# Mutations in an antibody Fv against a Salvia DRBM domain-containing protein

Target, a DRBM domain-containing protein from Salvia (residues unprefixed): MLSQECRNPSPNFSNPTSSTVSVNSNNQSDFVKGSAKAYLHLLCTAKHWKQPLFECCNEEGPPHIKLFTFKVSILSEVGFVILESYSHARSTKKAAAEDAAEGALWCLKHMTI

Starting Fv (heavy chain H: and light chain L:, each numbered sequentially): VH: QVQLVQSGAEVKKPGSSVKVSCKASGGTFRNVKDSWVRQAPGQGLEWMGSIVPVDGRANYAQKFQGRVTITADESTSTAYMELSSLRSEDTAVYYCAREGVLAFVHWGQGTLVTVSS VL: DIQMTQSPSSVSASVGDRVTITCRASQGVLTFLNWYQQKPGKAPKLLIYAADLLASGVPSRFSGSGSGTDFTLTISSLQPEDFATYYCQQEFLNYTFGQGTKVEIK

This is the structural model for those sequences.
Amino acid sequence: MLSQECRNPSPNFSNPTSSTVSVNSNNQSDFVKGSAKAYLHLLCTAKHWKQPLFECCNEEGPPHIKLFTFKVSILSEVGFVILESYSHARSTKKAAAEDAAEGALWCLKHMTI
Amino acid sequence: QVQLVQSGAEVKKPGSSVKVSCKASGGTFRNVKDSWVRQAPGQGLEWMGSIVPVDGRANYAQKFQGRVTITADESTSTAYMELSSLRSEDTAVYYCAREGVLAFVHWGQGTLVTVSS
Amino acid sequence: DIQMTQSPSSVSASVGDRVTITCRASQGVLTFLNWYQQKPGKAPKLLIYAADLLASGVPSRFSGSGSGTDFTLTISSLQPEDFATYYCQQEFLNYTFGQGTKVEIK
């Protein structure tokens, strides 16, 4: 078994009644590089890994406060699973995908040894 | 723990080739890449290239493209680095290194290759 | 290639001193920056990976910081066994080492 499962250790910012805390967008180059999905894409390219695969793996709650959980899978160029990261439940699919990417990046920083 | 043991020192003439081996033994760990790094006397570290052993694909530093060949034999847990058309400035200690997901975690003891007339 | 420039090239310091070594990348490498220690006649040894994470068995007097292009290795209280050469290395695009910083004990 070569895969590891990860989860972003940051506090869950997803709240049914609150909007996401907005990333400061007044610096466009930082805004692009500030996206965890974009950063992970660049990293996978640099490491000659397959592009990260994102999928919604759970939806829960009533329709007006539905929460989504995403998984991102990081694969070697030949397809063995390096790690998988699951998001916290988030109020939008976009936020869940970003959270999964943050978890993957956190895991890569913390699991080298 | 993983130990990387390299082949012994070599003395070579200009224009010839050298092939250094690196055998892994011991422990369990994930091995994502095998890399080769050299160090000329009194100088810093210089990455030469890497291979992903499971698929055999190699990636080389541009400086060494065309002169270096890196291979791996998964069945013997051994990686090889061959450097051709040797010059005196290729005199160096050659290290193998292995990484898991990040960083060169395990290093071989180094192989001195001396190129002289 | 991404060029890595270390500063200073050498430092002479006393036991107990705080030593700071900097590393600058020619383009952003996110946090994929490692630090190695090398003593004469020995293979390099990993100290710090992912900019700020200590490798197993590394004393807590070593710390790393930075992201993007600017990185720092700090030895909070220099010990006699810390006499060595230190290298930064990026792994965002292939692998590039800095030129090294020699730390000498007075």

All structures and effects on binding were predicted computationally, and none was confirmed by experiment.

## 1. H:G100V

Following H:G100V in CDR-H3, predicted binding was enhanced. The starting Fv had no reliable placement on the target, whereas H:Val100 packed against Thr112 and formed a backbone hydrogen bond with it. Replacing flexible glycine with a β-branched residue may have steadied the loop while adding contact surface. This candidate became the parent.

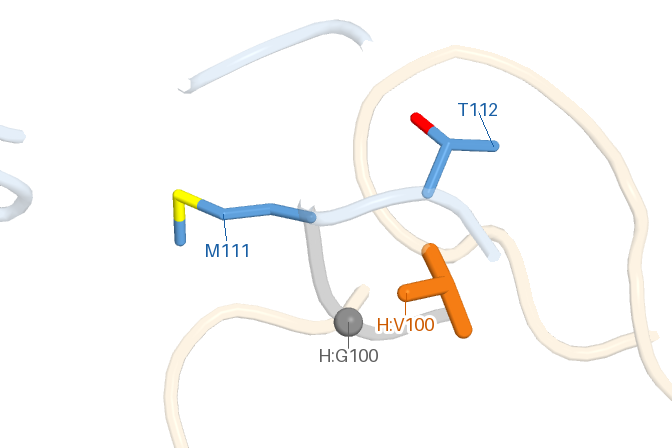
H:G100V beside target Met111 and Thr112, with the old side chain gray, the new one orange and target residues blue. Only one of the repeated predictions is pictured each time, with dashes for its possible hydrogen bonds; only those that persist from model to model count as bonds in the text.

## 2. L:F32H, L:S56V and L:N94D

With L:F32H, L:S56V and L:N94D, the binder was expected to bind much less tightly, and the parent was kept. No dependable pose remained. In CDR-L1, L:Phe32 had rested on helical Tyr39, Leu43 and Ala46, while L:Ser56 and L:Asn94 only grazed Ile113 and His48. Polar histidine may suit that hydrophobic patch poorly, although its effect was not isolated.

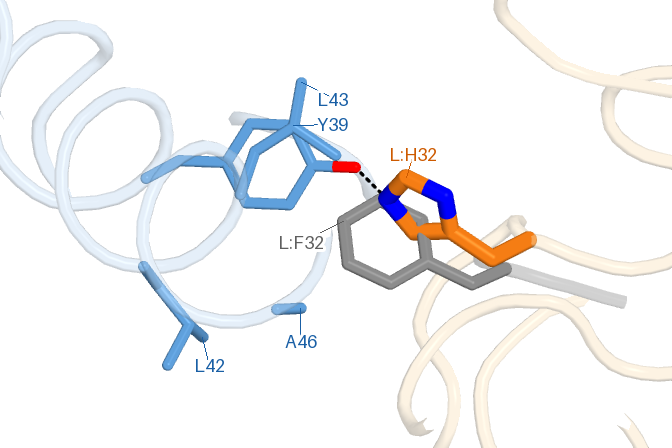
L:F32H with target Tyr39, Leu42, Leu43 and Ala46.

## 3. L:Y49R, L:A55I and L:E91T

For the variant with L:Y49R, L:A55I and L:E91T, predicted binding persisted essentially unchanged. At framework position L:49, arginine kept tyrosine's hydrogen bond to the Lys109 backbone and added one to the Met111 backbone, but no longer packed on Thr112. L:Thr91 traded a salt bridge to Lys47 for a backbone hydrogen bond, and L:55 still only brushed Ile113.

As the pose shifted, H:Asn59 gained His48, H:Val100 moved from Thr112 to Ile113, and H:Arg30 lost Met1. Gains and losses may have cancelled, and the parent was retained.

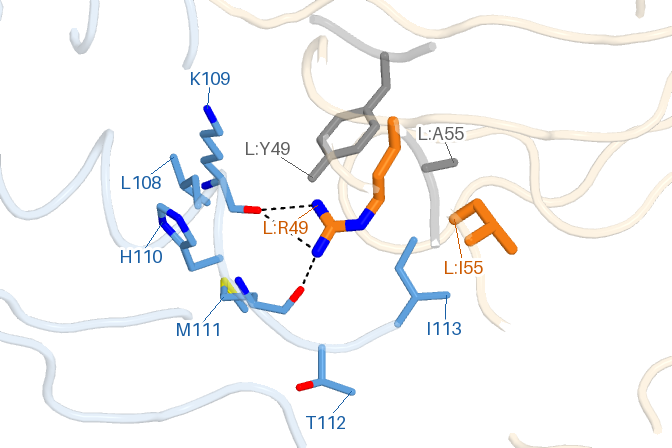
L:Y49R and L:A55I with target residues Leu108 through Ile113.

## 4. H:L102F

The H:L102F variant was predicted to be a far weaker binder than the parent and was discarded. H:Leu102 in CDR-H3 had packed against Lys109 and Thr112, with a backbone hydrogen bond to the latter. With phenylalanine, the model could not place the Fv reliably. The contacts did not reveal why this parent failed to accommodate the ring.

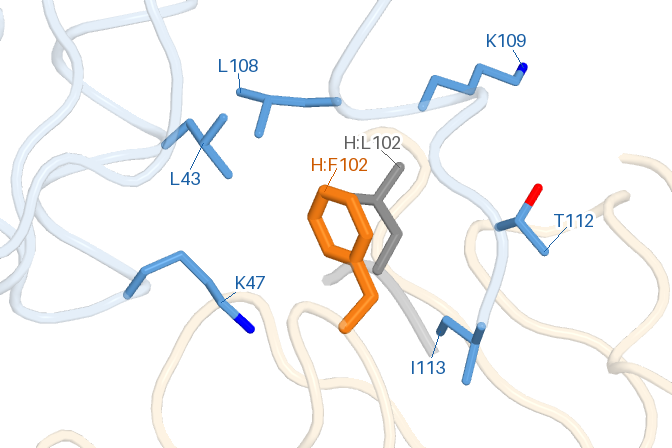
H:L102F with target Leu43, Lys47, Leu108, Lys109 and Thr112.

## 5. H:L102V

Following H:L102V, predicted binding was sharply reduced, so the parent stood. The pose again became uncertain. Valine is hydrophobic like leucine but shorter and β-branched, and may have been unable to reach across Lys109 and Thr112.

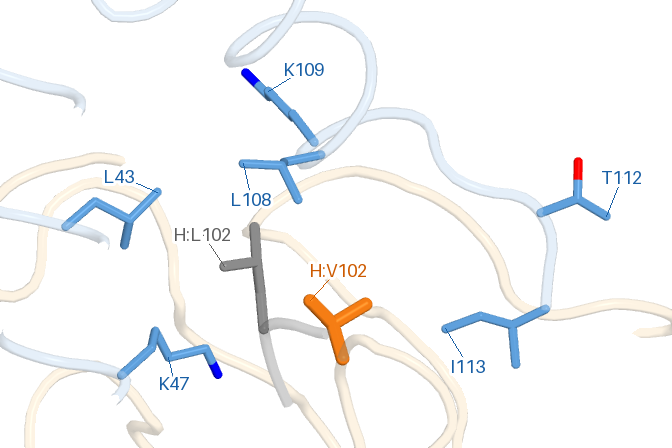
H:L102V with target Leu43, Lys47, Leu108, Lys109 and Thr112.

## 6. L:T31I

With L:T31I in CDR-L1, the binder was expected to bind far less tightly, and the mutation was dropped. L:Thr31 had hydrogen-bonded to Tyr39, and the variant had no well-defined pose. Isoleucine lacks threonine's hydroxyl, suggesting that a polar partner for Tyr39 mattered here.

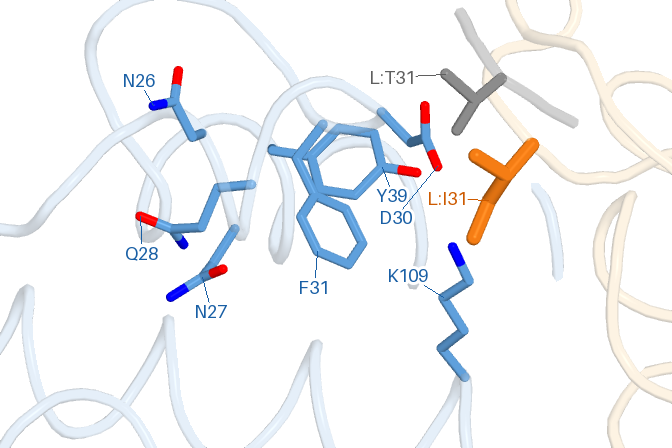
L:T31I with target Gln28, Asp30, Phe31 and Tyr39.

## 7. H:V105Y, L:L30M and L:F92W

For the variant with H:V105Y, L:L30M and L:F92W, modelled binding deteriorated greatly, and the parent was kept. L:Leu30 had packed against Ser29, Val32, Tyr39 and Leu42, while H:Val105 and L:Phe92 lightly touched Thr112 and Ala46. No credible pose survived. Larger aromatics may have crowded the interface, or flexible methionine may have packed less well, but the effects could not be separated.

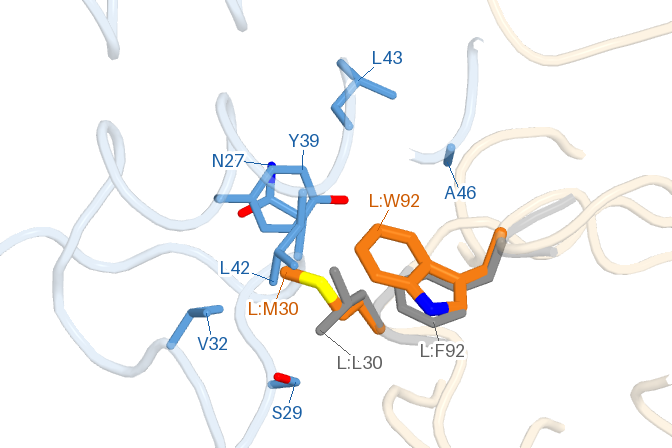
L:L30M and L:F92W laid onto the parent's pose, with target Val32, Tyr39, Leu42 and Ala46.

## 8. L:S56F

The L:S56F variant was predicted to be a much weaker binder than the parent and was not carried forward. L:Ser56 in CDR-L2 had only grazed Ile113, yet phenylalanine left the Fv without a reliable placement. So faint a contact did not explain the loss, although the position may favor a small polar residue.

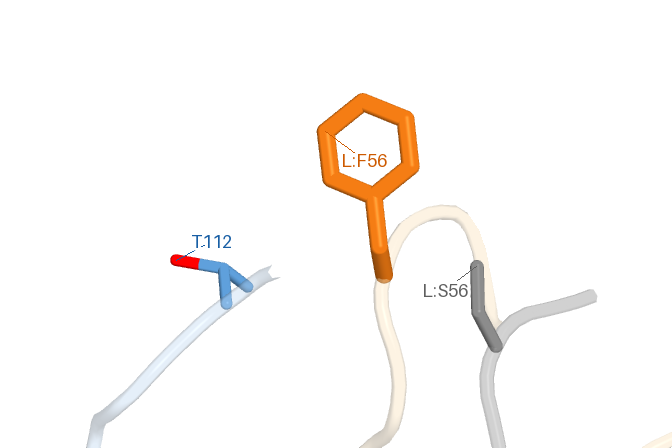
L:S56F near target Thr112.

## 9. H:V54L

Following H:V54L in CDR-H2, predicted binding was enhanced, and the candidate became the parent. Both valine and leucine packed against Phe80 in a target loop. No new partner appeared, but the longer side chain may have fitted the aromatic ring more closely.

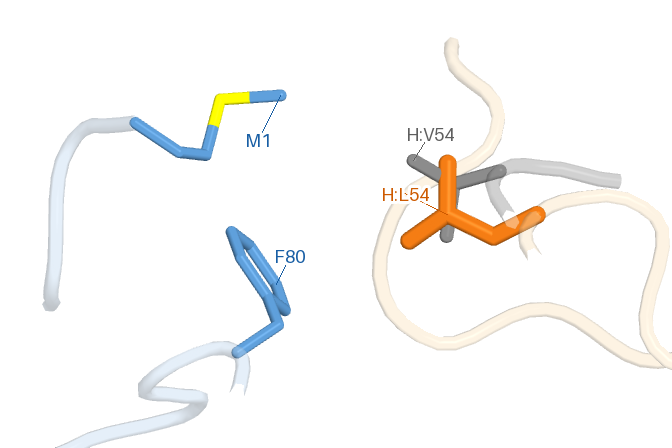
H:V54L with target Met1 and Phe80.

## 10. H:N31I

With H:N31I in CDR-H1, the binder was expected to bind more tightly. Asparagine had contacted only the strand residue Ile82, whereas isoleucine also reached Trp49 and Met111. This hydrophobic cluster probably suited an aliphatic side chain better than an amide. The pose shifted and L:Leu30 lost its contact with Tyr39. The mutation was carried forward.

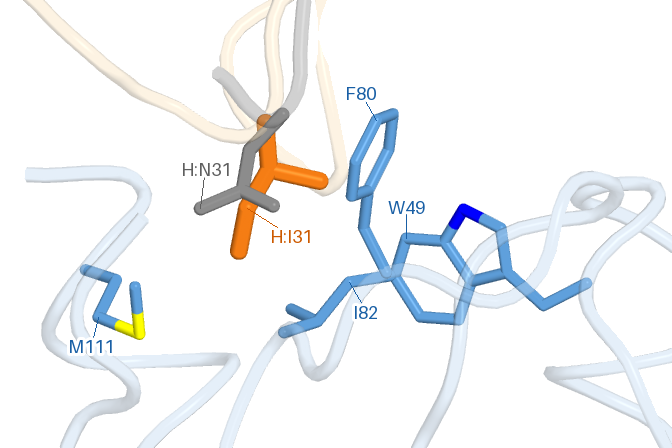
H:N31I with target Trp49, Phe80, Ile82 and Met111.

## 11. H:D55F, L:T31G and L:F32L

For the variant with H:D55F, L:T31G and L:F32L, binding probably deteriorated, and the parent was retained. H:Phe55 packed on Val78 as aspartate had. L:Gly31 gave up the hydrogen bond to Tyr39 for a backbone bond with Asp30. L:Leu32 kept Leu43 and reached target Phe31, but lost Tyr39, Leu42 and Ala46.

In the shifted pose, L:Leu30 regained Tyr39, H:Leu102 exchanged Leu43 for Phe31, and H:Arg30 lost Met1. Reduced coverage of the helix was a plausible cause, though no mutation was tested alone.

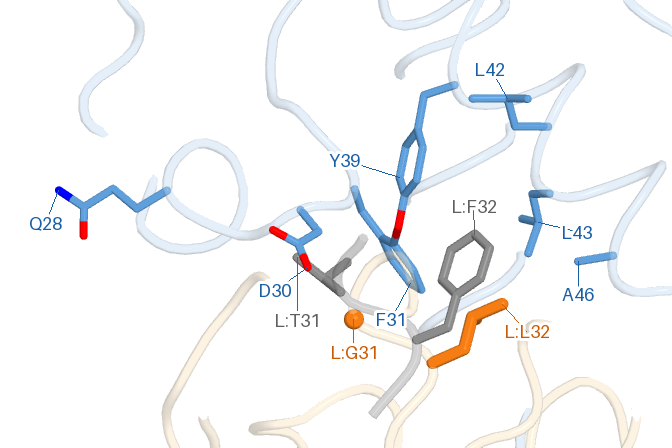
L:F32L and L:T31G with target Asp30, Phe31, Tyr39, Leu42, Leu43 and Ala46.

## 12. H:R57I, H:L102F and L:T31D

The variant with H:R57I, H:L102F and L:T31D was predicted to be a stronger binder than the parent and replaced it. H:Ile57 in CDR-H2 still packed against Glu77 and Val78 but lost arginine's salt bridge to Glu77. H:Phe102 preserved leucine's contacts with Leu43, Lys109 and Thr112 and added Leu108. L:Asp31 kept the hydrogen bond to Tyr39 and also packed against it. The pose shifted, separating H:Arg30 from Met1 and H:Val101 from Thr112.

No single mutation could be credited. Because H:L102F alone had been strongly unfavorable in candidate 4, its fit apparently depended on the accompanying or intervening mutations.

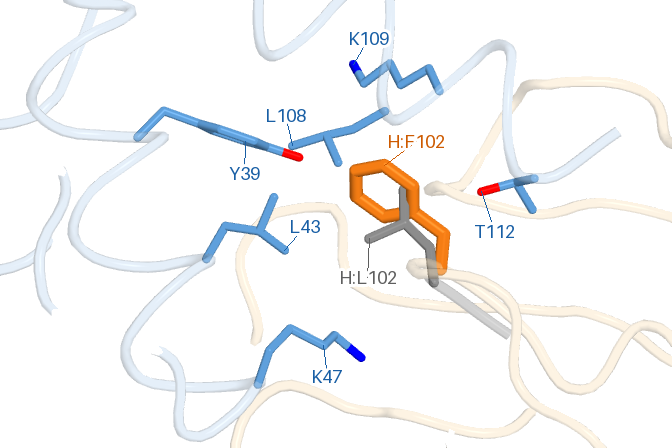
H:L102F with target Leu43, Lys47, Leu108, Lys109 and Thr112.

## 13. L:L53S

Following L:L53S in CDR-L2, predicted binding was reduced, and the parent was kept. Leucine had packed against Lys109, which serine scarcely reached. Elsewhere, H:Phe29 gained Met111 and H:Val105 lost Thr112. Leucine probably covered the aliphatic part of the lysine in a way that a short polar residue could not.

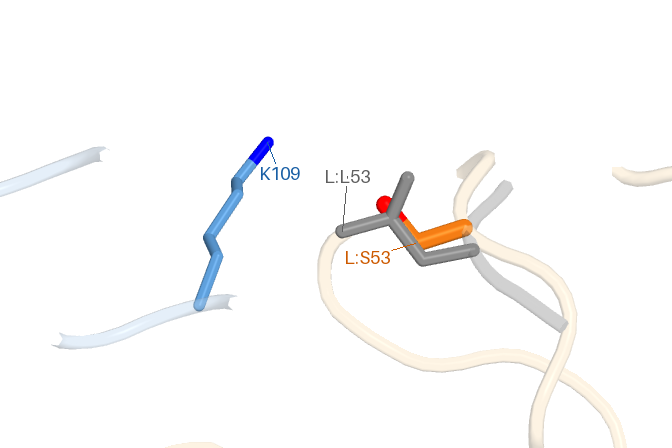
L:L53S with target Lys109.

## 14. H:D55N, H:F102T and L:F32R

With H:D55N, H:F102T and L:F32R, the binder was expected to bind much less tightly, and the candidate was discarded. Its placement was uncertain. H:Asp55 had contacted only Val78, but H:Phe102 had bridged Leu43 and the C-terminal helix, and L:Phe32 had covered Tyr39, Leu42, Leu43 and Ala46. Small threonine and charged arginine were probably poor substitutes on these surfaces, though individual effects were unresolved.

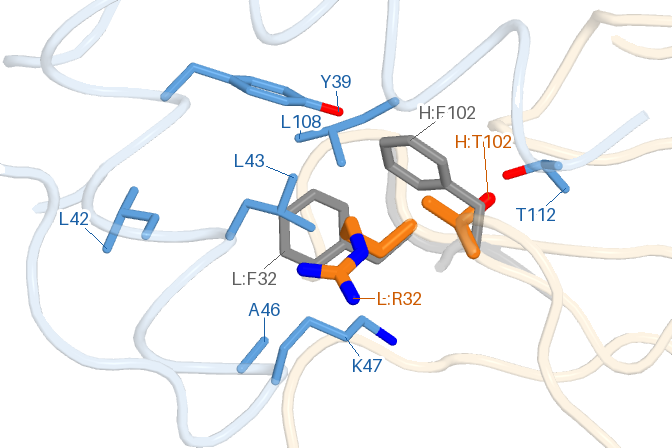
L:F32R and H:F102T laid onto the parent's pose, with target Tyr39, Leu43, Ala46, Leu108 and Thr112.

## 15. H:V52S, H:P53L and L:F92L

For the variant with H:V52S, H:P53L and L:F92L, predicted binding remained about the same, and the parent was retained. Neither CDR-H2 position made steady target contact before or after, and L:92 in CDR-L3 only brushed Ala46 with either side chain. Their peripheral location probably explained the tolerance.

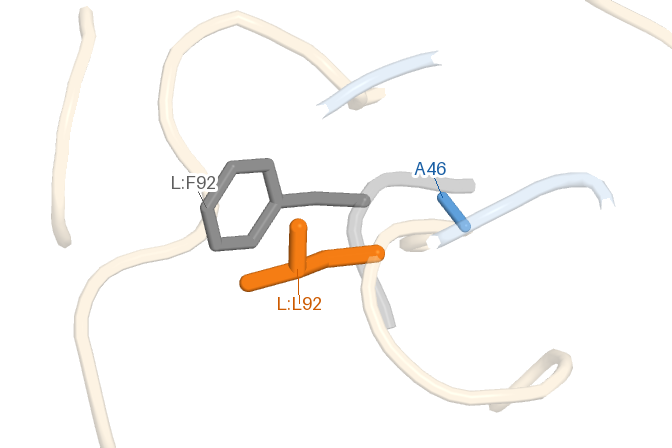
L:F92L near target Ala46.

## Final design and target preferences

Candidate 12 was the best overall, combining H:N31I, H:V54L, H:R57I, H:G100V, H:L102F and L:T31D. It was predicted to bind far better than the starting Fv, with a moderately confident interface.

Final sequence: VH: QVQLVQSGAEVKKPGSSVKVSCKASGGTFRIVKDSWVRQAPGQGLEWMGSIVPLDGIANYAQKFQGRVTITADESTSTAYMELSSLRSEDTAVYYCAREVVFAFVHWGQGTLVTVSS VL: DIQMTQSPSSVSASVGDRVTITCRASQGVLDFLNWYQQKPGKAPKLLIYAADLLASGVPSRFSGSGSGTDFTLTISSLQPEDFATYYCQQEFLNYTFGQGTKVEIK

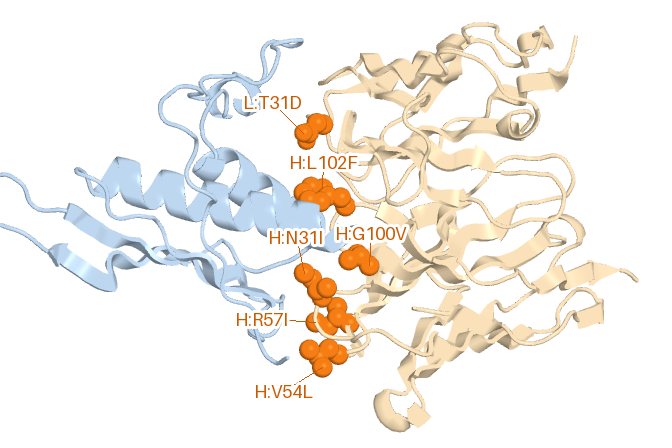
The final complex, with the target pale blue, the binder pale orange and side chains differing from the start as orange spheres.

The predictions favored hydrophobic coverage of two target helices. On the Tyr39–Lys47 helix, this meant L:Leu30 against Leu42 and aromatic L:Phe32, alongside a hydrogen-bonding threonine or aspartate at L:31 for Tyr39. H:Glu99 and L:Glu91 supplied salt bridges to Lys47, although the latter was dispensable in one combination.

At the Leu108–Thr112 helix, the preferred residues were valine at H:100 and H:101, leucine at L:53, and a large hydrophobic residue at H:102, either leucine or, in the right background, phenylalanine. L:Tyr49 added a hydrogen bond to the Lys109 backbone. Beyond the helices, aliphatic residues were favored at H:31, against Ile82, and at H:54, although the latter's Phe80 contact was not evident in the final model.

The predictions argued against shortening H:102 or L:53, removing the polar group at L:31, and placing phenylalanine at L:56. Every candidate that replaced L:Phe32 also fared worse, though always alongside other mutations.